# Fitting a nanobody to an OmpA-like domain

How can a binder grip a surface where hydrocarbon and charged side chains lie side by side? Covering hydrocarbon is usually favorable, but covering a charge strips away water that a partner must replace. Here that surface belongs to a bacterial OmpA-like domain-containing protein, and the binder is a nanobody.

Target sequence: MQSTAALKNIAKFLNANPEKKYLIVGHTDNVGDFDANIKLSTDRANAIVNVLVNKYSVNAAQLKAYGVGSTSPVANNATDDGTAINRRVEIVEQ

Starting nanobody: EVQLVESGGGLVQAGGSLGLSCSASGLIELIFAMGWYRQAPGKQREFVARIYSSGYIYYADTVKGRFTISRDNAKNTVYLQMNSLKPEDTAVYYCSSEDILGDTYWGQGTLVTVSS

Backbone model:
Amino acid sequence: MQSTAALKNIAKFLNANPEKKYLIVGHTDNVGDFDANIKLSTDRANAIVNVLVNKYSVNAAQLKAYGVGSTSPVANNATDDGTAINRRVEIVEQ
Amino acid sequence: EVQLVESGGGLVQAGGSLGLSCSASGLIELIFAMGWYRQAPGKQREFVARIYSSGYIYYADTVKGRFTISRDNAKNTVYLQMNSLKPEDTAVYYCSSEDILGDTYWGQGTLVTVSS
């Protein structure tokens, strides 16, 4: 699935629920410096918020961006497939 | 979708230098990071270097101080300057890109051979 389609679907969901607030939570794999991965995942979450607000007209007040770096893996970081799965974003209702 | 094209691979003597490049095309506005991985015969692919859209850069410990990653945003091109090359650096080098949602794209690879 192309990321453009995923972003459009996220925006449609958010705009249909304007009274609800959500966290955009960025994640990394375990490659690189741990503390830098916290910042990078935060940057990813902010970039997603910026696209949703600026391109898809989502209300900025609905969203907060956070990064948790490599602290919450969902797949094996010892493989290329696992690290790719860990490089992800989650949307969490507040 | 992002397409990646590497160039610059070849044969070089130990102690020498070689520059690689990787041009990105397609859906490039969502790119969050670009980088290089390498795979030596019989080994797993390993991380080499990554540059984020913010300009933040990471290197694997094994190449730190010898390799330099850089980016030309106008050309959507990432470079890897490899200095002080060792036979252990012999590998196929792959360009990678990652978008803001975590989707990863790979180039075809370019072979670097370092002879003693």
């Amino acid at each position: 699935m192309q990321s453009t389609a995923a972003l459009k679907n996220i925006a449609k969901f958010l705009n249909a629920n304007p009274e609800k607030k959500y966290l955009i939570v960025g994640h990394t794999d375990n490659v690189g410096d741990f503390d830098a991965n916290i910042k990078l995942s935060t940057d990813r979450a902010n970039a997603i918020v910026n696209v949703l607000v600026n391109k898809y007209s989502v209300n900025a007040a609905q969203l907060k961006a956070y990064g948790v770096g490599s602290t919450s893996p969902v797949a094996n970081n010892a493989t290329d497939d696992g690290t790719a799965i860990n490089r992800r974003v989650e949307i969490v209702e507040q | 979708e992002v397409q990646l094209v590497e160039s610059g691979g070849g044969l070089v003597q130990a102690g020498g230098s070689l520059g690689l490049s990787c041009s990105a095309s397609g859906l490039i506005e969502l790119i969050f990071a670009m980088g290089w991985y390498r795979q030596a015969p019989g080994k797993q692919r390993e991380f080499v270097a990554r540059i984020y859209s913010s300009g933040y850069i990471y290197y694997a410990d094994t190449v730190k101080g010898r390799f330099t990653i850089s980016r030309d945003n106008a050309k959507n091109t990432v470079y890897l300057q490899m200095n002080s090359l060792k036979p252990e650096d012999t590998a196929v080098y792959y360009c990678s890109s990652e978008d803001i949602l975590g989707d990863t794209y790979w180039g075809q690879g370019t072979l670097v051979t370092v002879s003693s």

Numbering is sequential along each chain and follows no antibody scheme. All structures and outcomes are computed, and none is measured. Each candidate carries one binder mutation and is compared with the template, the best design so far.

## 1. Leucine 30 to phenylalanine

What does mutating leucine 30 to phenylalanine do in CDR1? Predicted binding is about the same, so the template stands. Leucine rests against target Ser3 and Leu7. The ring keeps Leu7, leaves Ser3 and reaches Thr4, Val51 and Lys55. This helical patch seems to accept either hydrophobic shape without rewarding extra reach.

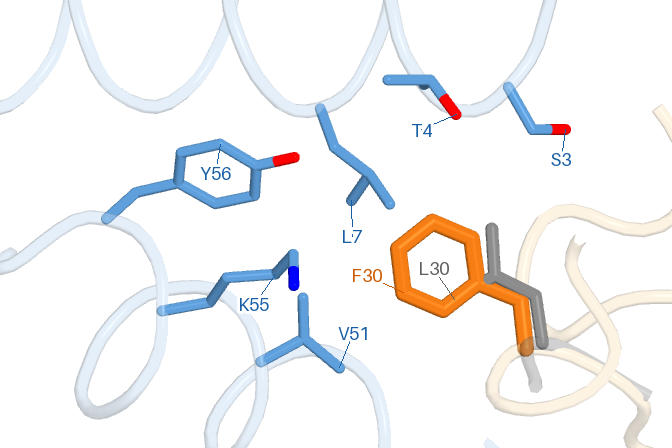
Leucine 30 (gray) to phenylalanine (orange), with target residues including Ser3, Leu7, Val51 and Lys55 in blue. Here and below, any dashes link polar atoms that lie close in one sampled model; the text counts only contacts that most of the models share.

## 2. Tyrosine 56 to phenylalanine

How does CDR2 respond to mutating tyrosine 56 to phenylalanine? The candidate performs on a par with the template in silico and is set aside. The ring stays on target Leu40 while trading Ala36 for Lys39. Although some contacts shift elsewhere, the hydroxyl appears dispensable.

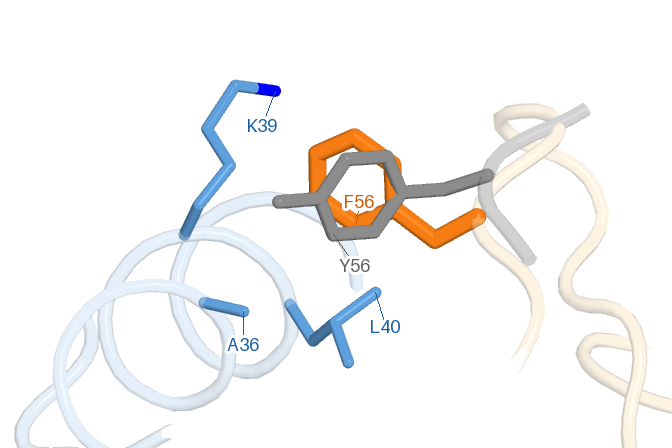
Tyrosine 56 to phenylalanine, beside target Ala36, Lys39 and Leu40.

## 3. Aspartate 103 to valine

What follows from mutating aspartate 103 to valine in CDR3? The modelled interface improves, and this candidate becomes the template. Aspartate hydrogen-bonds to target Ser3, whereas valine only grazes it. No new contact explains the gain, though the bond may not have repaid the cost of partly dehydrating a carboxylate.

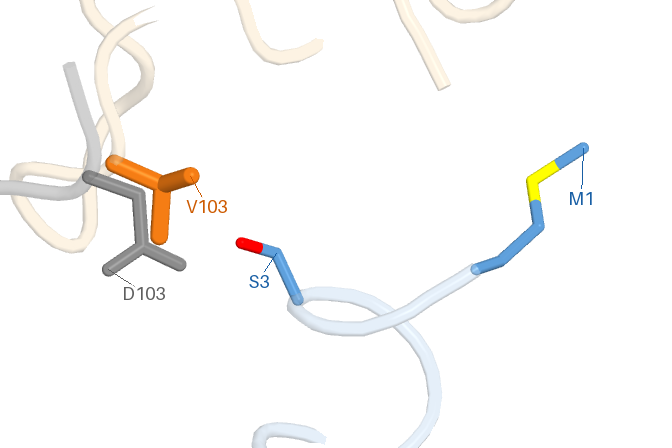
Aspartate 103 to valine, near target Met1 and Ser3.

## 4. Isoleucine 100 to asparagine

How does mutating isoleucine 100 to asparagine affect CDR3? It is predicted to impair binding severely and is dropped. Both residues lie against target Ala47 and Ile48 and keep a backbone hydrogen bond with Arg44. With these contacts unchanged, the likely problem is chemical: a polar amide now faces hydrocarbon that cannot replace its water.

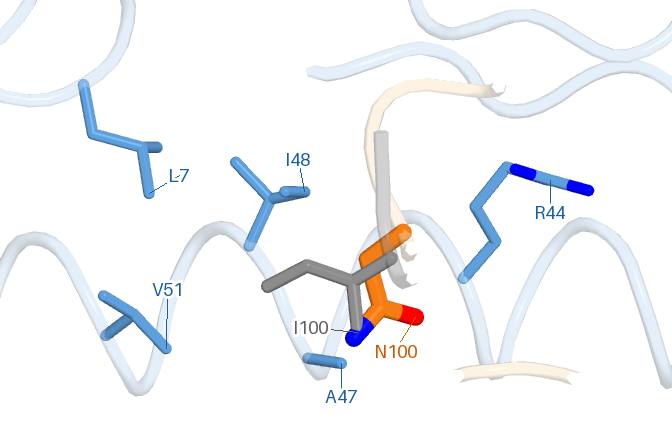
Isoleucine 100 to asparagine, among target Arg44, Ala47, Ile48 and Val51.

## 5. Tyrosine 58 to glutamate

What comes of mutating tyrosine 58 to glutamate in CDR2? The modelled interface holds roughly steady, and the template is retained. Tyrosine lies across target Gly32, Asp33, Ala36 and Leu40, while glutamate finds no lasting partner. The ring's broad contact apparently contributes little, although binder Leu30 newly meeting target Val51 could offset some loss.

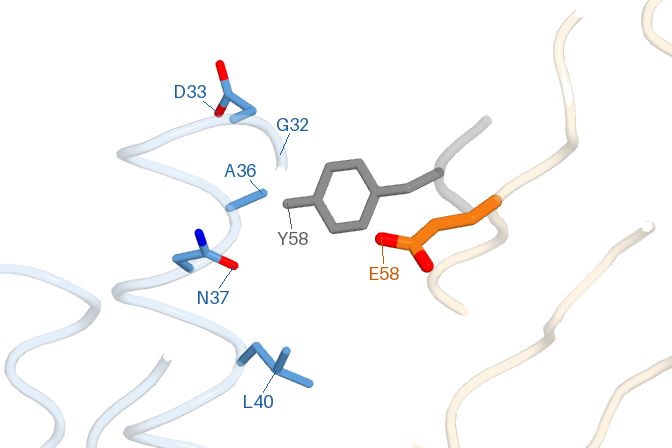
Tyrosine 58 to glutamate, near target Gly32, Asp33, Ala36 and Leu40.

## 6. Tyrosine 52 to asparagine

Elsewhere in CDR2, what does mutating tyrosine 52 to asparagine do? The candidate underperforms in silico, so tyrosine stays. Packing against target Leu40 gives way to a hydrogen bond with Asp43, and binder Tyr56 also slips off Leu40. The new bond seems a poor exchange for this aromatic cover, even with binder Phe32 moving onto the leucine.

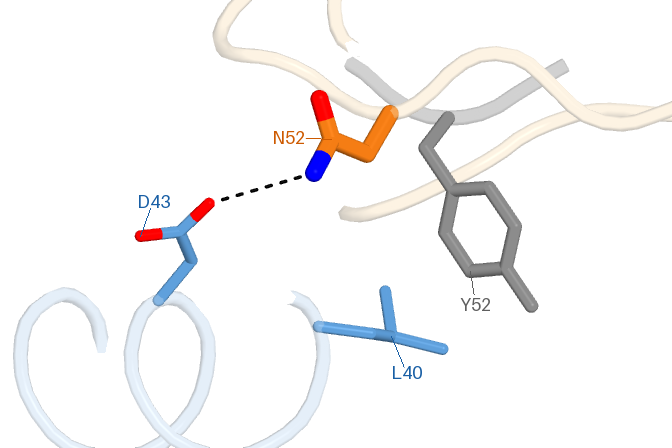
Tyrosine 52 to asparagine, beside target Leu40 and Asp43.

## 7. Isoleucine 100 to alanine

What happens on mutating isoleucine 100 to alanine? The candidate is predicted to bind worse and is discarded. Alanine preserves the backbone bond with target Arg44 and still meets Ile48, but loses Ala47. A methyl group is suitably nonpolar, yet probably too small to fill the space against this helix.

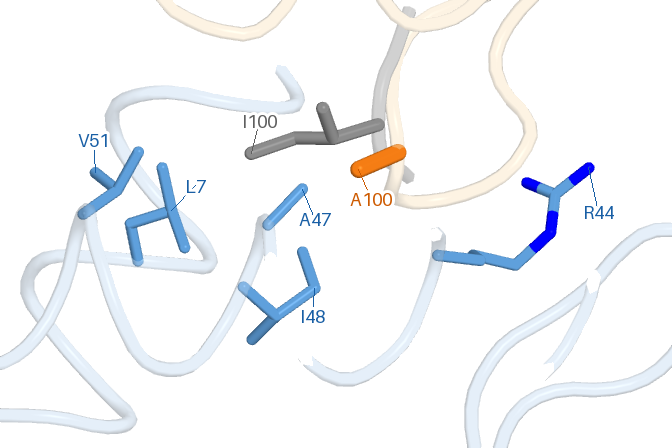
Isoleucine 100 to alanine, among target Arg44, Ala47 and Ile48.

## 8. Tyrosine 56 to asparagine

How does the design fare on mutating tyrosine 56 to asparagine? The modelled interface deteriorates, leaving the template in place. Tyrosine covers target Leu40, but asparagine merely brushes Asp43. Since phenylalanine is tolerated here, the useful part is probably the ring and its nonpolar contact with the leucine.

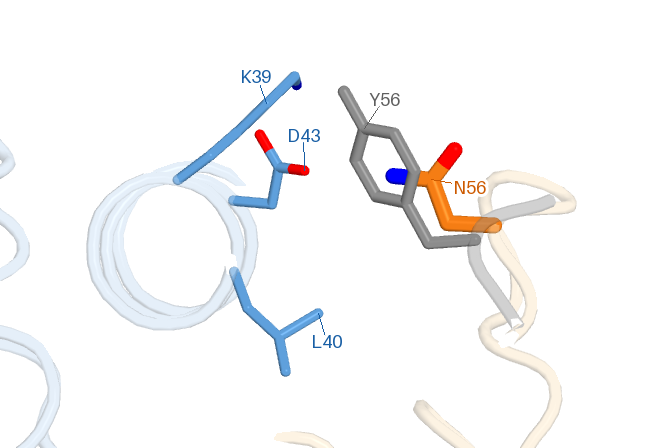
Tyrosine 56 to asparagine, near target Lys39, Leu40 and Asp43.

## 9. Glutamate 29 to asparagine

What is the effect of mutating glutamate 29 to asparagine in CDR1? Predicted binding hardly changes, and glutamate is kept. Its salt bridge with target Lys55 disappears, and asparagine makes no stable contact instead. That ion pair may be worth little because water competes well for both charges.

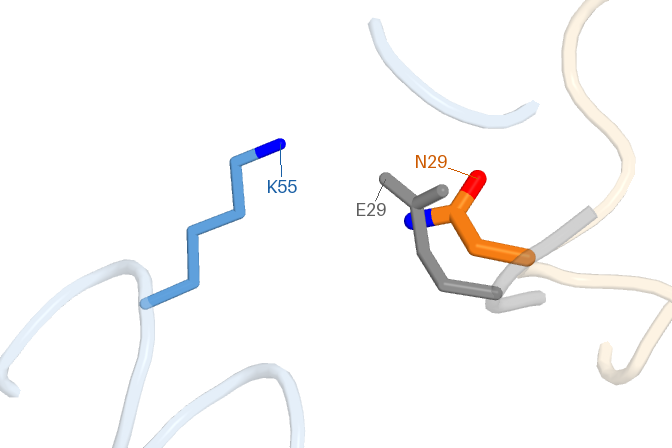
Glutamate 29 to asparagine, near target Lys55.

## 10. Isoleucine 100 to tryptophan

Where does mutating isoleucine 100 to tryptophan lead? This candidate underperforms the template in silico and is not adopted. The indole retains isoleucine's contacts and adds packing against target Arg44. However, binder Leu30 loses target Leu7, and binder Phe32 loses target Asp43, suggesting that the bulky ring unsettles its neighbors.

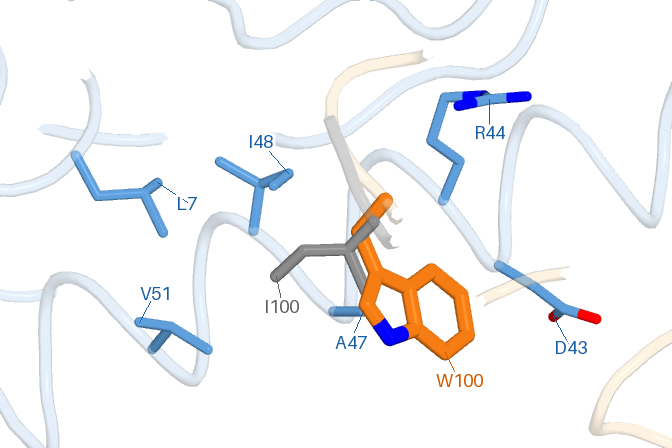
Isoleucine 100 to tryptophan, among target Leu7, Asp43, Arg44, Ala47 and Ile48.

## 11. Tyrosine 58 to arginine

What does mutating tyrosine 58 to arginine bring? It is predicted to improve binding and joins Val103 in the template. Ring packing is replaced by hydrogen bonds to target Asn37 and the backbone of Val31. Arginine's long reach and hydrogen-bond donors plausibly suit these acceptors in a way that glutamate's carboxylate cannot.

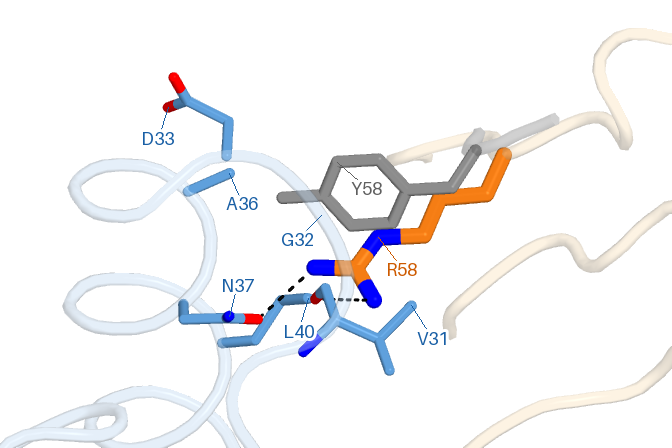
Tyrosine 58 to arginine, beside target Val31, Gly32, Asp33 and Asn37.

## 12. Phenylalanine 32 to isoleucine

How does CDR1 respond to mutating phenylalanine 32 to isoleucine? The modelled interface deteriorates sharply, so phenylalanine remains. Its ring lies against target Asp43 and Arg44, whereas isoleucine makes only glancing contact with Arg44. Hydrophobicity alone seems insufficient, and the ring's reach and flat face probably matter.

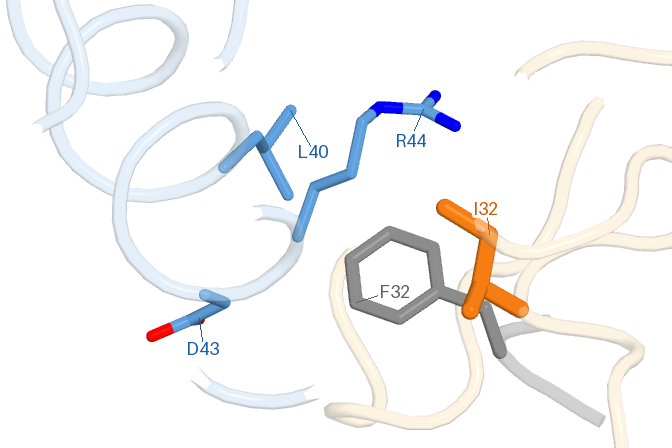
Phenylalanine 32 to isoleucine, near target Leu40, Asp43 and Arg44.

## 13. Glycine 102 to phenylalanine

What results from mutating glycine 102 to phenylalanine in CDR3? The candidate outperforms the template in silico and replaces it. Glycine scarcely reaches target Arg44, but the ring nestles against Arg44, Arg87 and Arg88. Arginines offer hydrocarbon stems and flat cationic tips, so added packing and perhaps cation–π attraction could explain the gain.

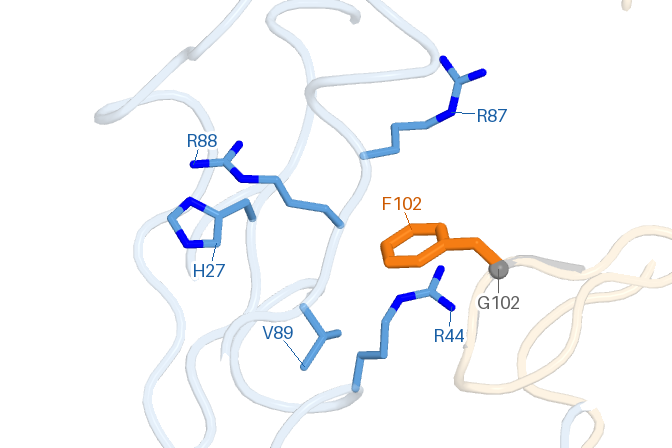
Glycine 102 to phenylalanine, among target Arg44, Arg87 and Arg88.

## 14. Phenylalanine 32 to glutamate

What happens on mutating phenylalanine 32 to glutamate? The candidate is predicted to bind far worse and is rejected. Glutamate still lies against target Arg44 but loses Asp43, and binder Ile100 loses its backbone bond with Arg44. Removing the ring and placing an acid near target Asp43 may both contribute.

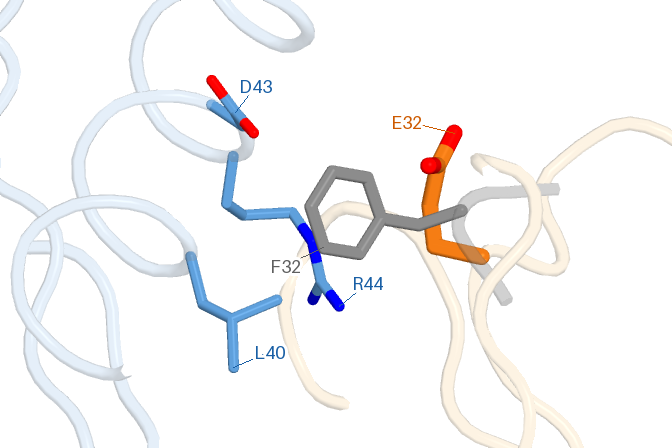
Phenylalanine 32 to glutamate, near target Asp43 and Arg44.

## 15. Isoleucine 100 to phenylalanine

What does mutating isoleucine 100 to phenylalanine do? It is predicted to impair binding, and isoleucine stays. The ring keeps the contacts with target Arg44, Ala47, Ile48 and Val51 and adds Leu7, but binder Leu30 loses target Val51. As with tryptophan, extra bulk seems to come at a neighbor's expense.

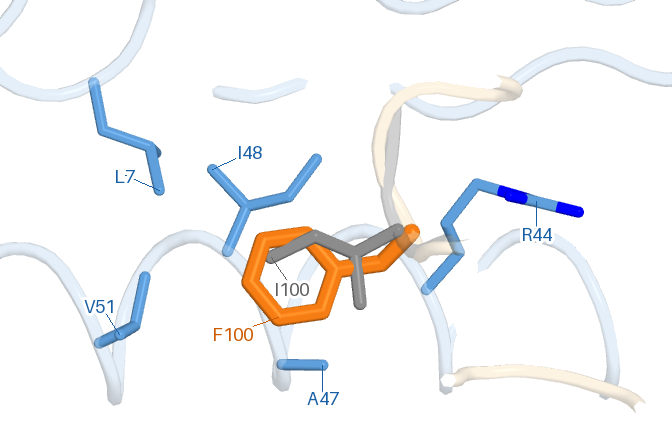
Isoleucine 100 to phenylalanine, among target Leu7, Ala47, Ile48 and Val51.

## 16. Phenylalanine 32 to aspartate

How does the design fare on mutating phenylalanine 32 to aspartate? It underperforms by a wide margin in silico, and the template stands. Aspartate forms a salt bridge with target Arg44 but gives up Asp43. Binder Ile100 loses its backbone bond with target Arg44, and binder Tyr56 leaves target Leu40. An ion pair apparently cannot replace the ring's support for the surrounding interface.

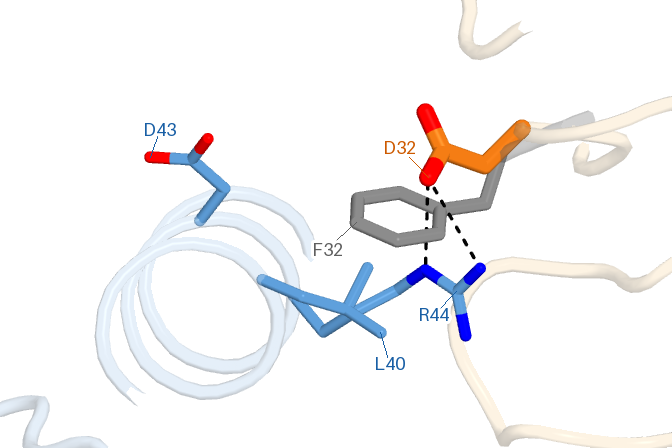
Phenylalanine 32 to aspartate, near target Leu40, Asp43 and Arg44.

## What the target wants

The best design combines aspartate 103 to valine, tyrosine 58 to arginine and glycine 102 to phenylalanine. It is predicted to bind far better than the starting nanobody, with a confidently modelled interface.

Final nanobody: EVQLVESGGGLVQAGGSLGLSCSASGLIELIFAMGWYRQAPGKQREFVARIYSSGYIRYADTVKGRFTISRDNAKNTVYLQMNSLKPEDTAVYYCSSEDILFVTYWGQGTLVTVSS

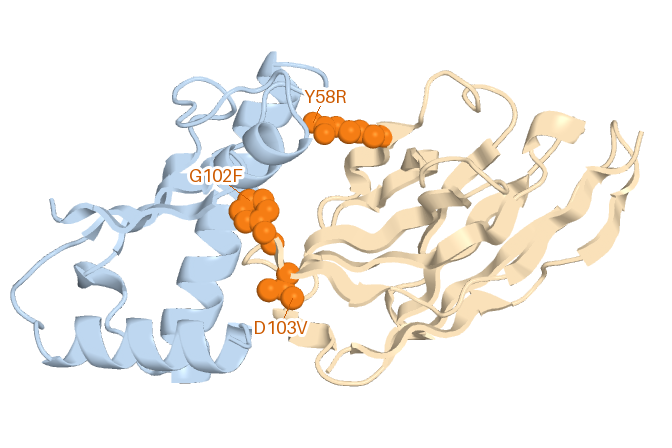
The final complex, with the target in pale blue, the binder in pale orange and the mutated side chains as orange spheres.

The predictions favor aromatic rings around target Arg44, supplied by binder Phe32 and Phe102. They also favor a medium-sized, branched hydrophobe at binder position 100, against target Ala47, Ile48 and Val51. Binder positions 52 and 56 do best with rings over target Leu40, position 58 with arginine donating a hydrogen bond to target Asn37, and position 103 with valine over aspartate.

Binder positions 29 and 30 tolerate the changes tried. In the final model, binder Glu98 pairs with target Arg44, binder Asp99 bonds to target Ser3 and Arg44, and binder Leu101 meets target Ser3, Leu7 and Ile48, though no mutation tests their importance.

The predictions argue against replacing the binder's Phe32 with an acid or isoleucine, making position 100 polar, tiny or aromatic, and trading the rings at 52 and 56 for small amides, even when a new hydrogen bond or salt bridge appears.